Q: What is the target?

A: It is a viral cathepsin, with butterflies (Papilionoidea) as its listed source, and the sequence may cover only one domain. The structures discussed here are computed, and every effect on binding is a prediction drawn from them, never a measurement.

Q: The target sequence is: MATSASELKRPFYDVNDAEALFEKFVKDFNKSYKDDADREKHYQAFIKSLHTINELNSRGGSATYGINQFADYTEDEHICCCMNKRSKC

The starting design, a 90-residue minibinder, is: SASKEELKEIVYEVHEKYGLKDAMLIMFPEATFSALYTLVREGKISIEEGARLFREGHMRMAAANGSKEEQEKVKKIVDELIEIAKELLN

Folding the sequences together gives this model.
Amino acid sequence: MATSASELKRPFYDVNDAEALFEKFVKDFNKSYKDDADREKHYQAFIKSLHTINELNSRGGSATYGINQFADYTEDEHICCCMNKRSKC
Amino acid sequence: SASKEELKEIVYEVHEKYGLKDAMLIMFPEATFSALYTLVREGKISIEEGARLFREGHMRMAAANGSKEEQEKVKKIVDELIEIAKELLN
Repeated sequence: MATSASELKRPFYDVNDAEALFEKFVKDFNKSYKDDADREKHYQAFIKSLHTINELNSRGGSATYGINQFADYTEDEHICCCMNKRSKC
Repeated sequence: SASKEELKEIVYEVHEKYGLKDAMLIMFPEATFSALYTLVREGKISIEEGARLFREGHMRMAAANGSKEEQEKVKKIVDELIEIAKELLN
């Protein structure tokens, strides 16, 4: 008999839950932000990452995408890390 | 010369060809490929420097976050994206 848990499940991150997901993310990855404005900027980047993850998971490919330690990275932070050897970003 | 949207689609198509699993390994090159392509097109860095920065940054992110198998795929993806950029800018 097939078990109820034998399927691999793709994450779907309901953006209505974004604040709770972000709080868990912050705890899970030990994030700290300089001030409330910095936190808000990264929260908005996190929401964008949720949308991207959900889109990629819906495309019918074999890969499964999820939240990782970089989910709060802004585009500027991606570019900065790429262009700086020392990871000052 | 390619637009930002065309560069994004190129990044997605090349990554889909190799089947990467980690969304960071796609979102990182999406942002950085377009930025470095633009700097090279504008003559602010050489194509060789742009290629070096892209390869080093992408492989660093893959080593930090990707499996050994994914790191091999990233290497091939980076090589292909650099060749496409050279064709577009030549």

Where is the site?

A: It spans a target helix bearing Glu55, Leu56 and Arg59, a loop containing Tyr65, Asn68 and Phe70, and another helix bearing His78, Cys82 and Met83. The binder meets it with three helices and the loop after helix 1.

Q: What comes of changing the binder's aspartate 22 to asparagine and leucine 39 to arginine?

A: The pair is expected to reduce affinity, so the start remains the working design. In the binder, loop residue Asp22 hydrogen bonds to target Asn68, and Leu39 in helix 2 rests on target Met83. The variant cannot be placed reliably. A charge beside methionine may be unwelcome, but either replacement could be responsible.

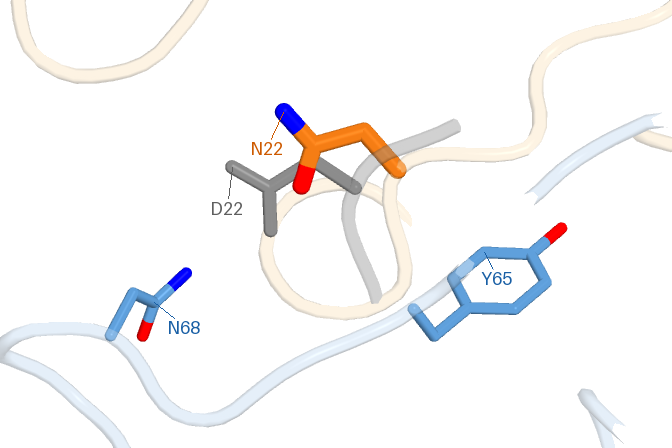
Aspartate 22 to asparagine, overlaid on the earlier pose near target Tyr65 and Asn68, with the old side chain gray, the new one orange and target residues blue. Here and below, any dashes link polar atoms that lie close in one sampled model; only those that persist from model to model count as bonds in the text.

Q: And leucine 53 to aspartate, in helix 3?

A: This is a better predicted binder and becomes the working design. Leu53 lies against target Met83, while aspartate reaches both Met83 and Asn84. The binder's Phe54 also gains contact with target Met83, and its His58 with target Cys82. A shorter, polar side chain may let the helix settle more closely.

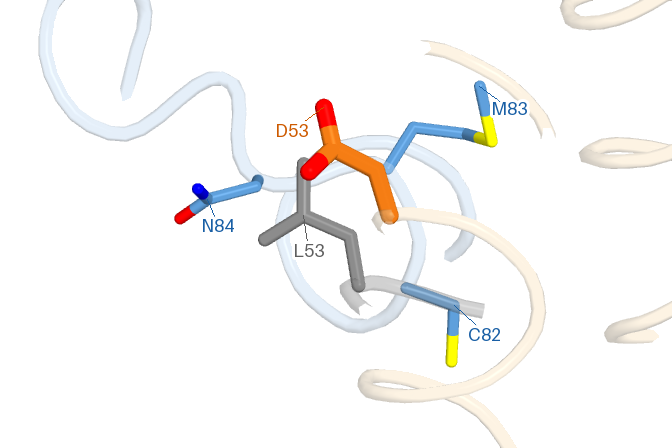
Leucine 53 to aspartate, with target Cys82, Met83 and Asn84.

Q: What about glutamate 13 to aspartate, histidine 58 to tryptophan and arginine 60 to isoleucine?

A: The variant comes out behind in the prediction and is dropped. Beforehand, Glu13 in helix 1 grazes target Arg59, while in helix 3 His58 sits on target Cys82 and Arg60 brushes target Cys81. No dependable pose emerges afterward. Tryptophan might crowd the cysteine, though the three effects cannot be separated.

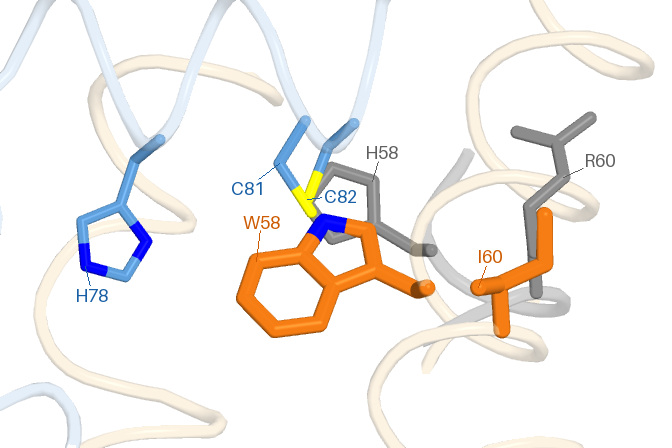
Histidine 58 to tryptophan and arginine 60 to isoleucine, with target His78, Cys81 and Cys82.

Q: Does methionine 24 to leucine, in the binder's loop, matter?

A: Predicted affinity stays about level, and methionine is retained. Met24 touches target Asn68 and Phe70, whereas leucine keeps only Phe70. The binder's Ala31 picks up target Glu75, with no evident net benefit.

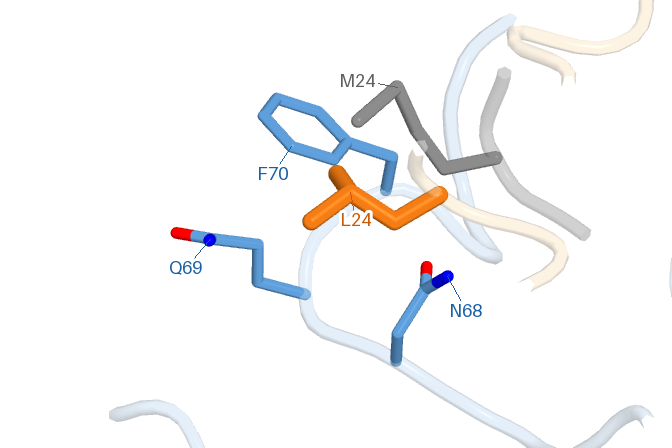
Methionine 24 to leucine, with target Asn68, Gln69 and Phe70.

Q: How do glutamate 16 to arginine and asparagine 65 to glutamate fare together?

A: The calculation has no real preference, so neither is adopted. In helix 1, Glu16 forms a salt bridge with target Arg59, while arginine only skims target Gly61 and Ser62. In helix 3, Asn65 lightly touches target Gln69 and Phe70, and glutamate packs against Gln69 and hydrogen bonds to it. Gain and loss may cancel, or both may be minor.

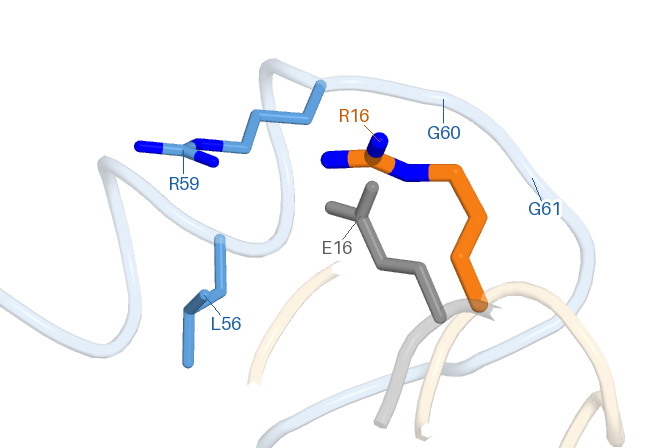
Glutamate 16 to arginine, with target Leu56, Arg59, Gly60 and Gly61.

Q: What if lysine 8, in helix 1, goes to aspartate?

A: The prediction hardly moves, and lysine stays. Its salt bridge to target Glu55 disappears, aspartate finds no lasting partner, and the binder's Ile26 leaves target Tyr65. That charge pair therefore seems dispensable.

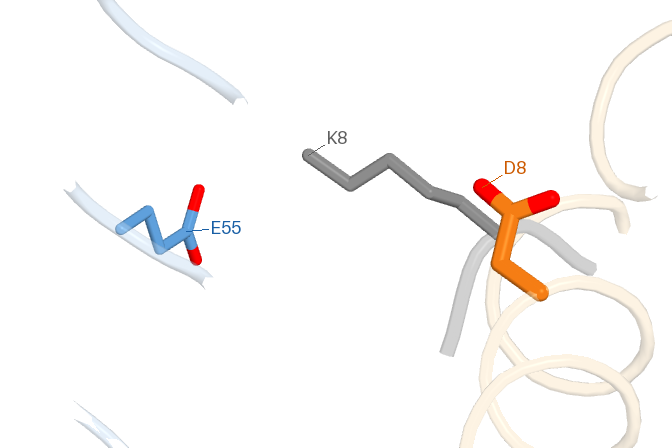
Lysine 8 to aspartate, with target Glu55.

Q: And lysine 21 to arginine, in the loop?

A: The two tie in the prediction, leaving the working design unchanged. Lysine skims target Ala63, Thr64 and Tyr65, and arginine is equally loose along Thr64, Tyr65 and Gly66. Elsewhere, the binder's Asp53 trades contact with target Met83 for a salt bridge to target Lys85.

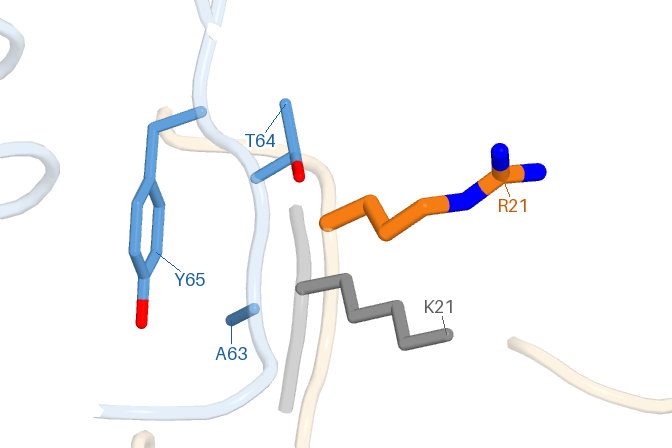
Lysine 21 to arginine, with target Ala63, Thr64 and Tyr65.

Q: What does glycine 57 to arginine do in helix 3?

A: The modelled interface deteriorates sharply, and the replacement is discarded. Gly57 lies just within reach of target Cys81 and Cys82, and with arginine there is no trustworthy pose. Glycine probably permits a close approach that a long, charged side chain obstructs.

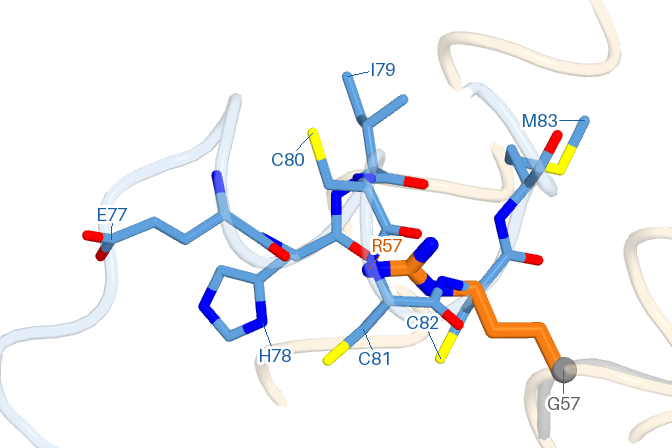
Glycine 57 to arginine, overlaid on the earlier pose beside target residues Glu77 through Met83.

Q: How about methionine 24 to alanine?

A: Expected affinity is much the same, so it is not carried forward. Alanine loses methionine's contact with target Asn68 but still meets Phe70, and the binder's Asp53 and Glu56 gain salt bridges to target Lys85. A long side chain appears unnecessary at position 24.

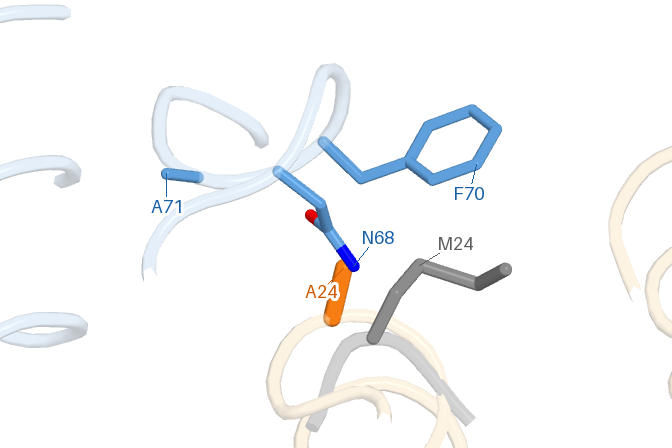
Methionine 24 to alanine, with target Asn68, Phe70 and Ala71.

Q: And methionine 24 to phenylalanine with phenylalanine 28 to glutamine, both in the loop?

A: This variant is neither favored nor disfavored, and the working design stands. Phe24 meets target Asn68 and Phe70, as methionine does. Phe28 covers target Tyr73, His78, Cys81 and Cys82, of which glutamine retains His78 and Cys82. The smaller footprint carries no clear cost in this pairing.

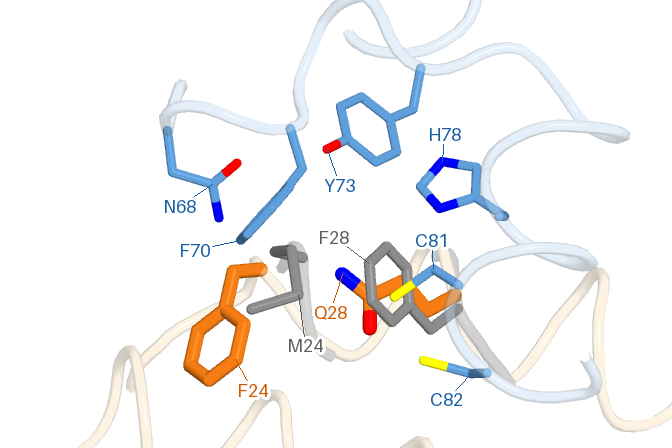
Phenylalanine 28 to glutamine and methionine 24 to phenylalanine, with target Asn68, Phe70, Tyr73, His78, Cys81 and Cys82.

Q: What follows from alanine 23 to glycine, also in the loop?

A: Predicted binding holds steady, and alanine remains. Its packing against target Tyr65 gives way to backbone hydrogen bonds from the binder's Gly23 and Lys21 to the backbone of target Thr64. This looks like an even exchange.

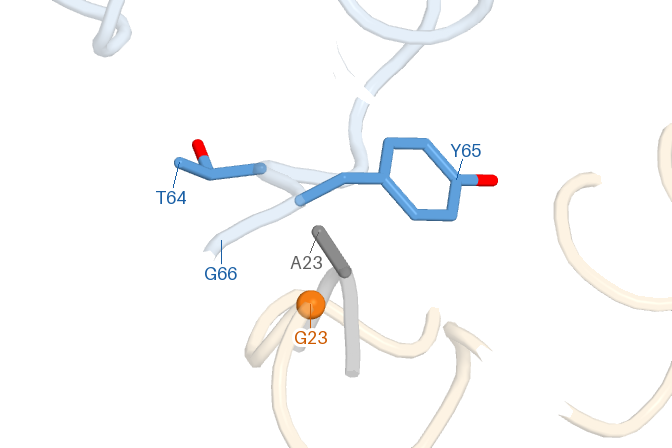
Alanine 23 to glycine, with the old binder overlaid on the new pose near target Thr64, Tyr65 and Gly66.

Q: What about phenylalanine 28 to leucine?

A: The calculation rates it about equal, so phenylalanine is kept. The ring's packing on target Tyr73, His78, Cys81 and Cys82 is replaced by glancing contact with Thr52, Leu56 and His78. Despite its many neighbors, the ring seems replaceable.

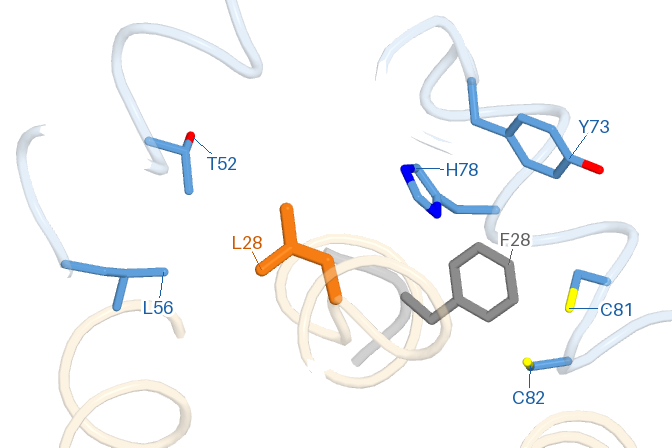
Phenylalanine 28 to leucine, with target Thr52, Leu56, Tyr73, His78, Cys81 and Cys82.

Q: How do glycine 19 to proline and lysine 44 to glutamate turn out?

A: Together they are expected to enhance affinity, and both enter the working design. Gly19 has no stable target partner, whereas proline rests on target Ser62 and may stiffen the binder's loop. Position 44, in another loop, makes no lasting target contact with either residue. The binder's Ile26 loses target Tyr65, and its Phe28 loses target His78. Neither replacement can be credited alone.

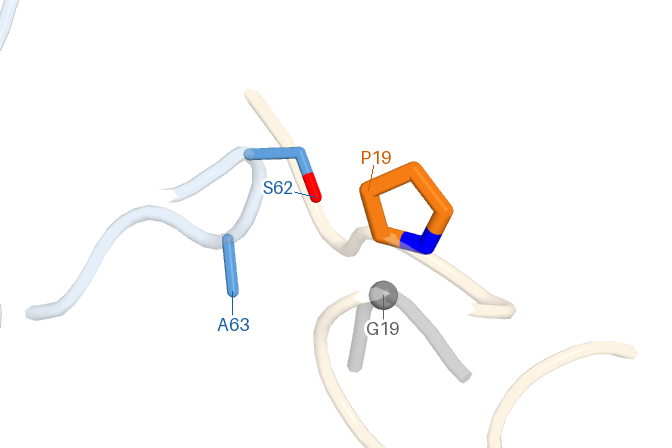
Glycine 19 to proline, with target Ser62 and Ala63.

Q: And tyrosine 12 to arginine with methionine 24 to leucine?

A: That is a poorer predicted binder and is set aside. Tyr12, in helix 1, lies on target Leu56 and Arg59. Arginine forms a salt bridge to target Glu55, which the binder's Lys8 gives up, but presses against the similarly charged Arg59. Met24 has no steady contact in this working design, and leucine only brushes target Asn68 and Phe70. Repulsion may contribute, though the cause is not isolated.

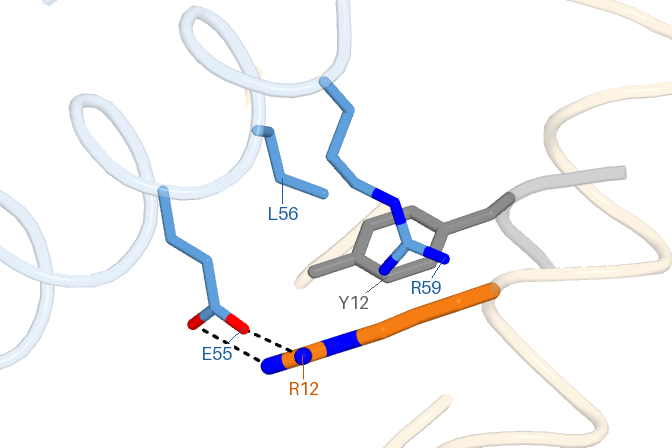
Tyrosine 12 to arginine, with target Glu55, Leu56 and Arg59.

Q: What about tyrosine 12 to arginine with threonine 32 to serine and lysine 68 to proline?

A: The calculation favors this combination, making it the working design. Arg12 again takes over the bridge to target Glu55 from the binder's Lys8, but here keeps tyrosine's contact with target Leu56 and comes off Arg59. In helix 2, Thr32 touches target His78 and Met83, while serine sits on Cys82. Position 68, in helix 4, has no steady target contact before or after. The binder's Met24 gains target Gly66, and its Met27 gains target Tyr73 and His78. Since Arg12 appears in both outcomes, the accompanying replacements seem to matter.

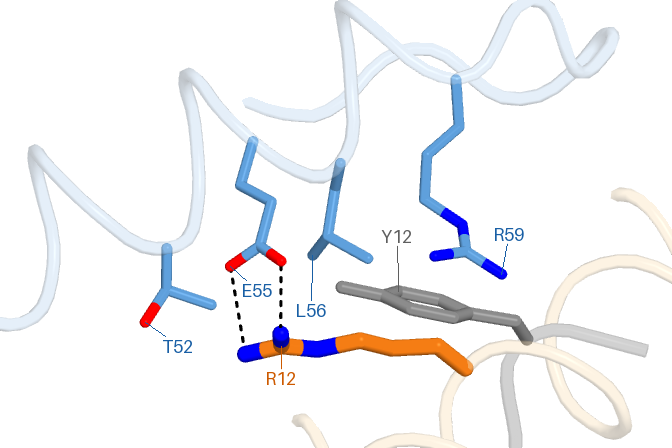
Tyrosine 12 to arginine, with target Thr52, Glu55, Leu56 and Arg59.

Q: What happens with glutamate 16 to leucine?

A: The modelled interface improves, and leucine is carried forward. Glutamate packs and forms a salt bridge with target Arg59, whereas leucine nestles among Leu56, Arg59 and Tyr65. The binder's Met24 loses contact with target Tyr65. Covering this largely nonpolar patch, which includes the arginine's carbon chain, seems worth more than pairing charges.

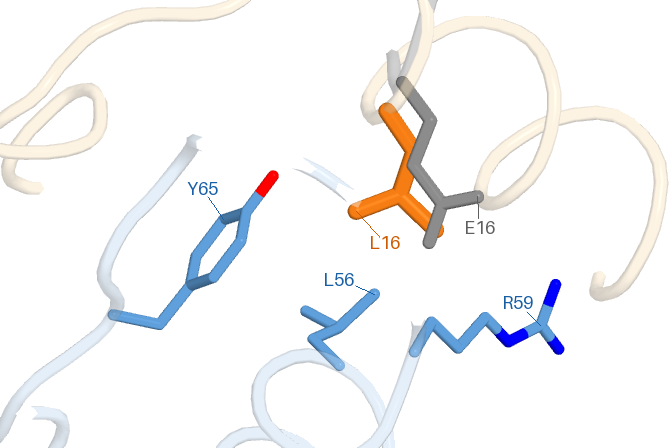
Glutamate 16 to leucine, with target Leu56, Arg59 and Tyr65.

Q: And methionine 24 to threonine with methionine 61 to valine?

A: The pair comes out ahead in the prediction and joins the working design. Where Met24 has no persistent contact, threonine lies against target Tyr65 and Gly66 and makes a backbone hydrogen bond to Asn68. In helix 3, valine preserves methionine's contact with target Phe70, although the binder's Asn65 loses it. Compact side chains may seat the binder better, but their separate contributions are unknown.

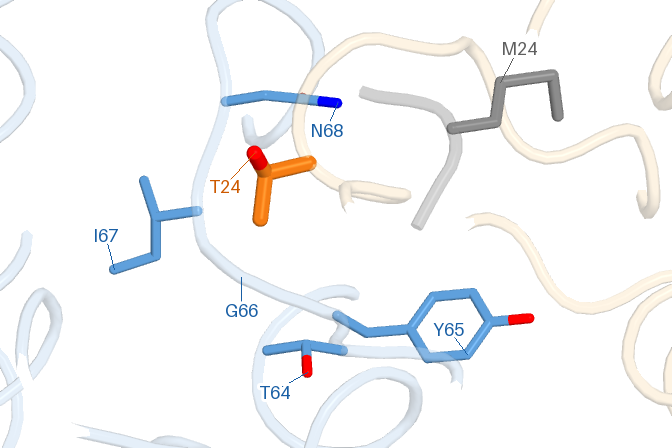
Methionine 24 to threonine, with the old binder overlaid on the new pose beside target residues Thr64 through Asn68.

Q: What of lysine 21 to arginine, alanine 23 to arginine and alanine 31 to leucine?

A: They are expected to reduce affinity greatly, and none is kept. The pose shifts. Position 21 goes from brushing target Ser62 and Thr64 to brushing Thr64 alone. Ala23 packs on target Tyr65 and shares a backbone hydrogen bond with Thr64, while arginine merely grazes both. In helix 2, Ala31 meets target Glu75 and His78, and leucine only His78. The binder also loses Leu16's contact with target Tyr65, Thr24's bond to target Asn68 and Asp53's contact with target Met83. Arg21 alone is neutral in an earlier design, so bulk at 23 or 31 is the likelier cause.

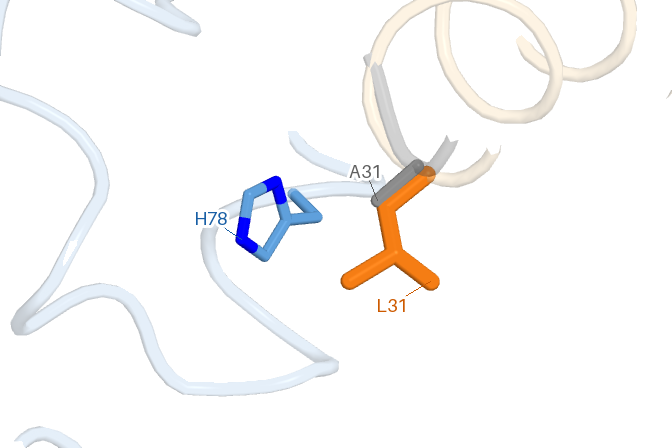
Alanine 31 to leucine, with the old binder overlaid on the new pose near target His78.

Q: Which design is best overall?

A: The one that adds Thr24 and Val61 to the previously adopted Arg12, Leu16, Pro19, Ser32, Glu44, Asp53 and Pro68. It is a far better predicted binder than the start, with a confidently modelled interface.

Its sequence is: SASKEELKEIVREVHLKYPLKDATLIMFPEASFSALYTLVREGEISIEEGARDFREGHMRVAAANGSPEEQEKVKKIVDELIEIAKELLN

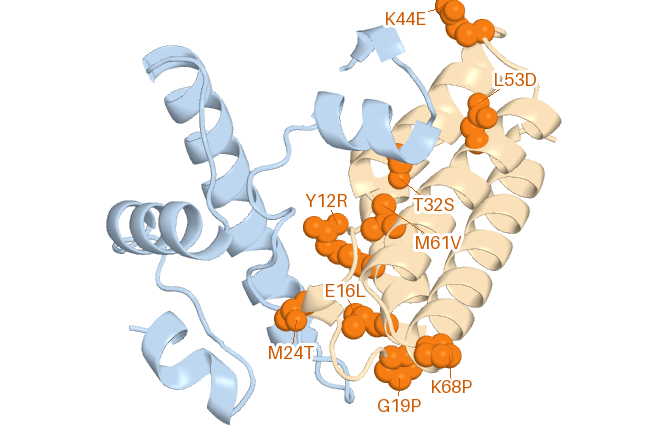
The final complex, with the target pale blue, the binder pale orange and side chains that differ from the start as orange spheres.

Q: What does this target want from a binder?

A: The predictions favor leucine at binder position 16, against target Leu56, Arg59 and Tyr65, and aspartate at 53, beside target Met83 and Asn84. Each helps as a single replacement. Binder Leu36 and Phe54 add nonpolar cover for target Met83, and binder Met27 spans target Phe70, Tyr73, His78 and Cys81.

Other features are favored only in combination: binder Arg12 pairing with target Glu55, binder Pro19 and Thr24 following the target's loop, and compact binder Ser32 and Val61 against target Cys82 and Phe70, respectively. Binder positions 21, 24 and 28 tolerate some variety, and extra salt bridges bring no dependable predicted gain.

The calculations argue most clearly against arginine in place of binder Gly57 and, less conclusively, against enlarging binder Ala23 and Ala31, where the two proteins appear to need a close fit.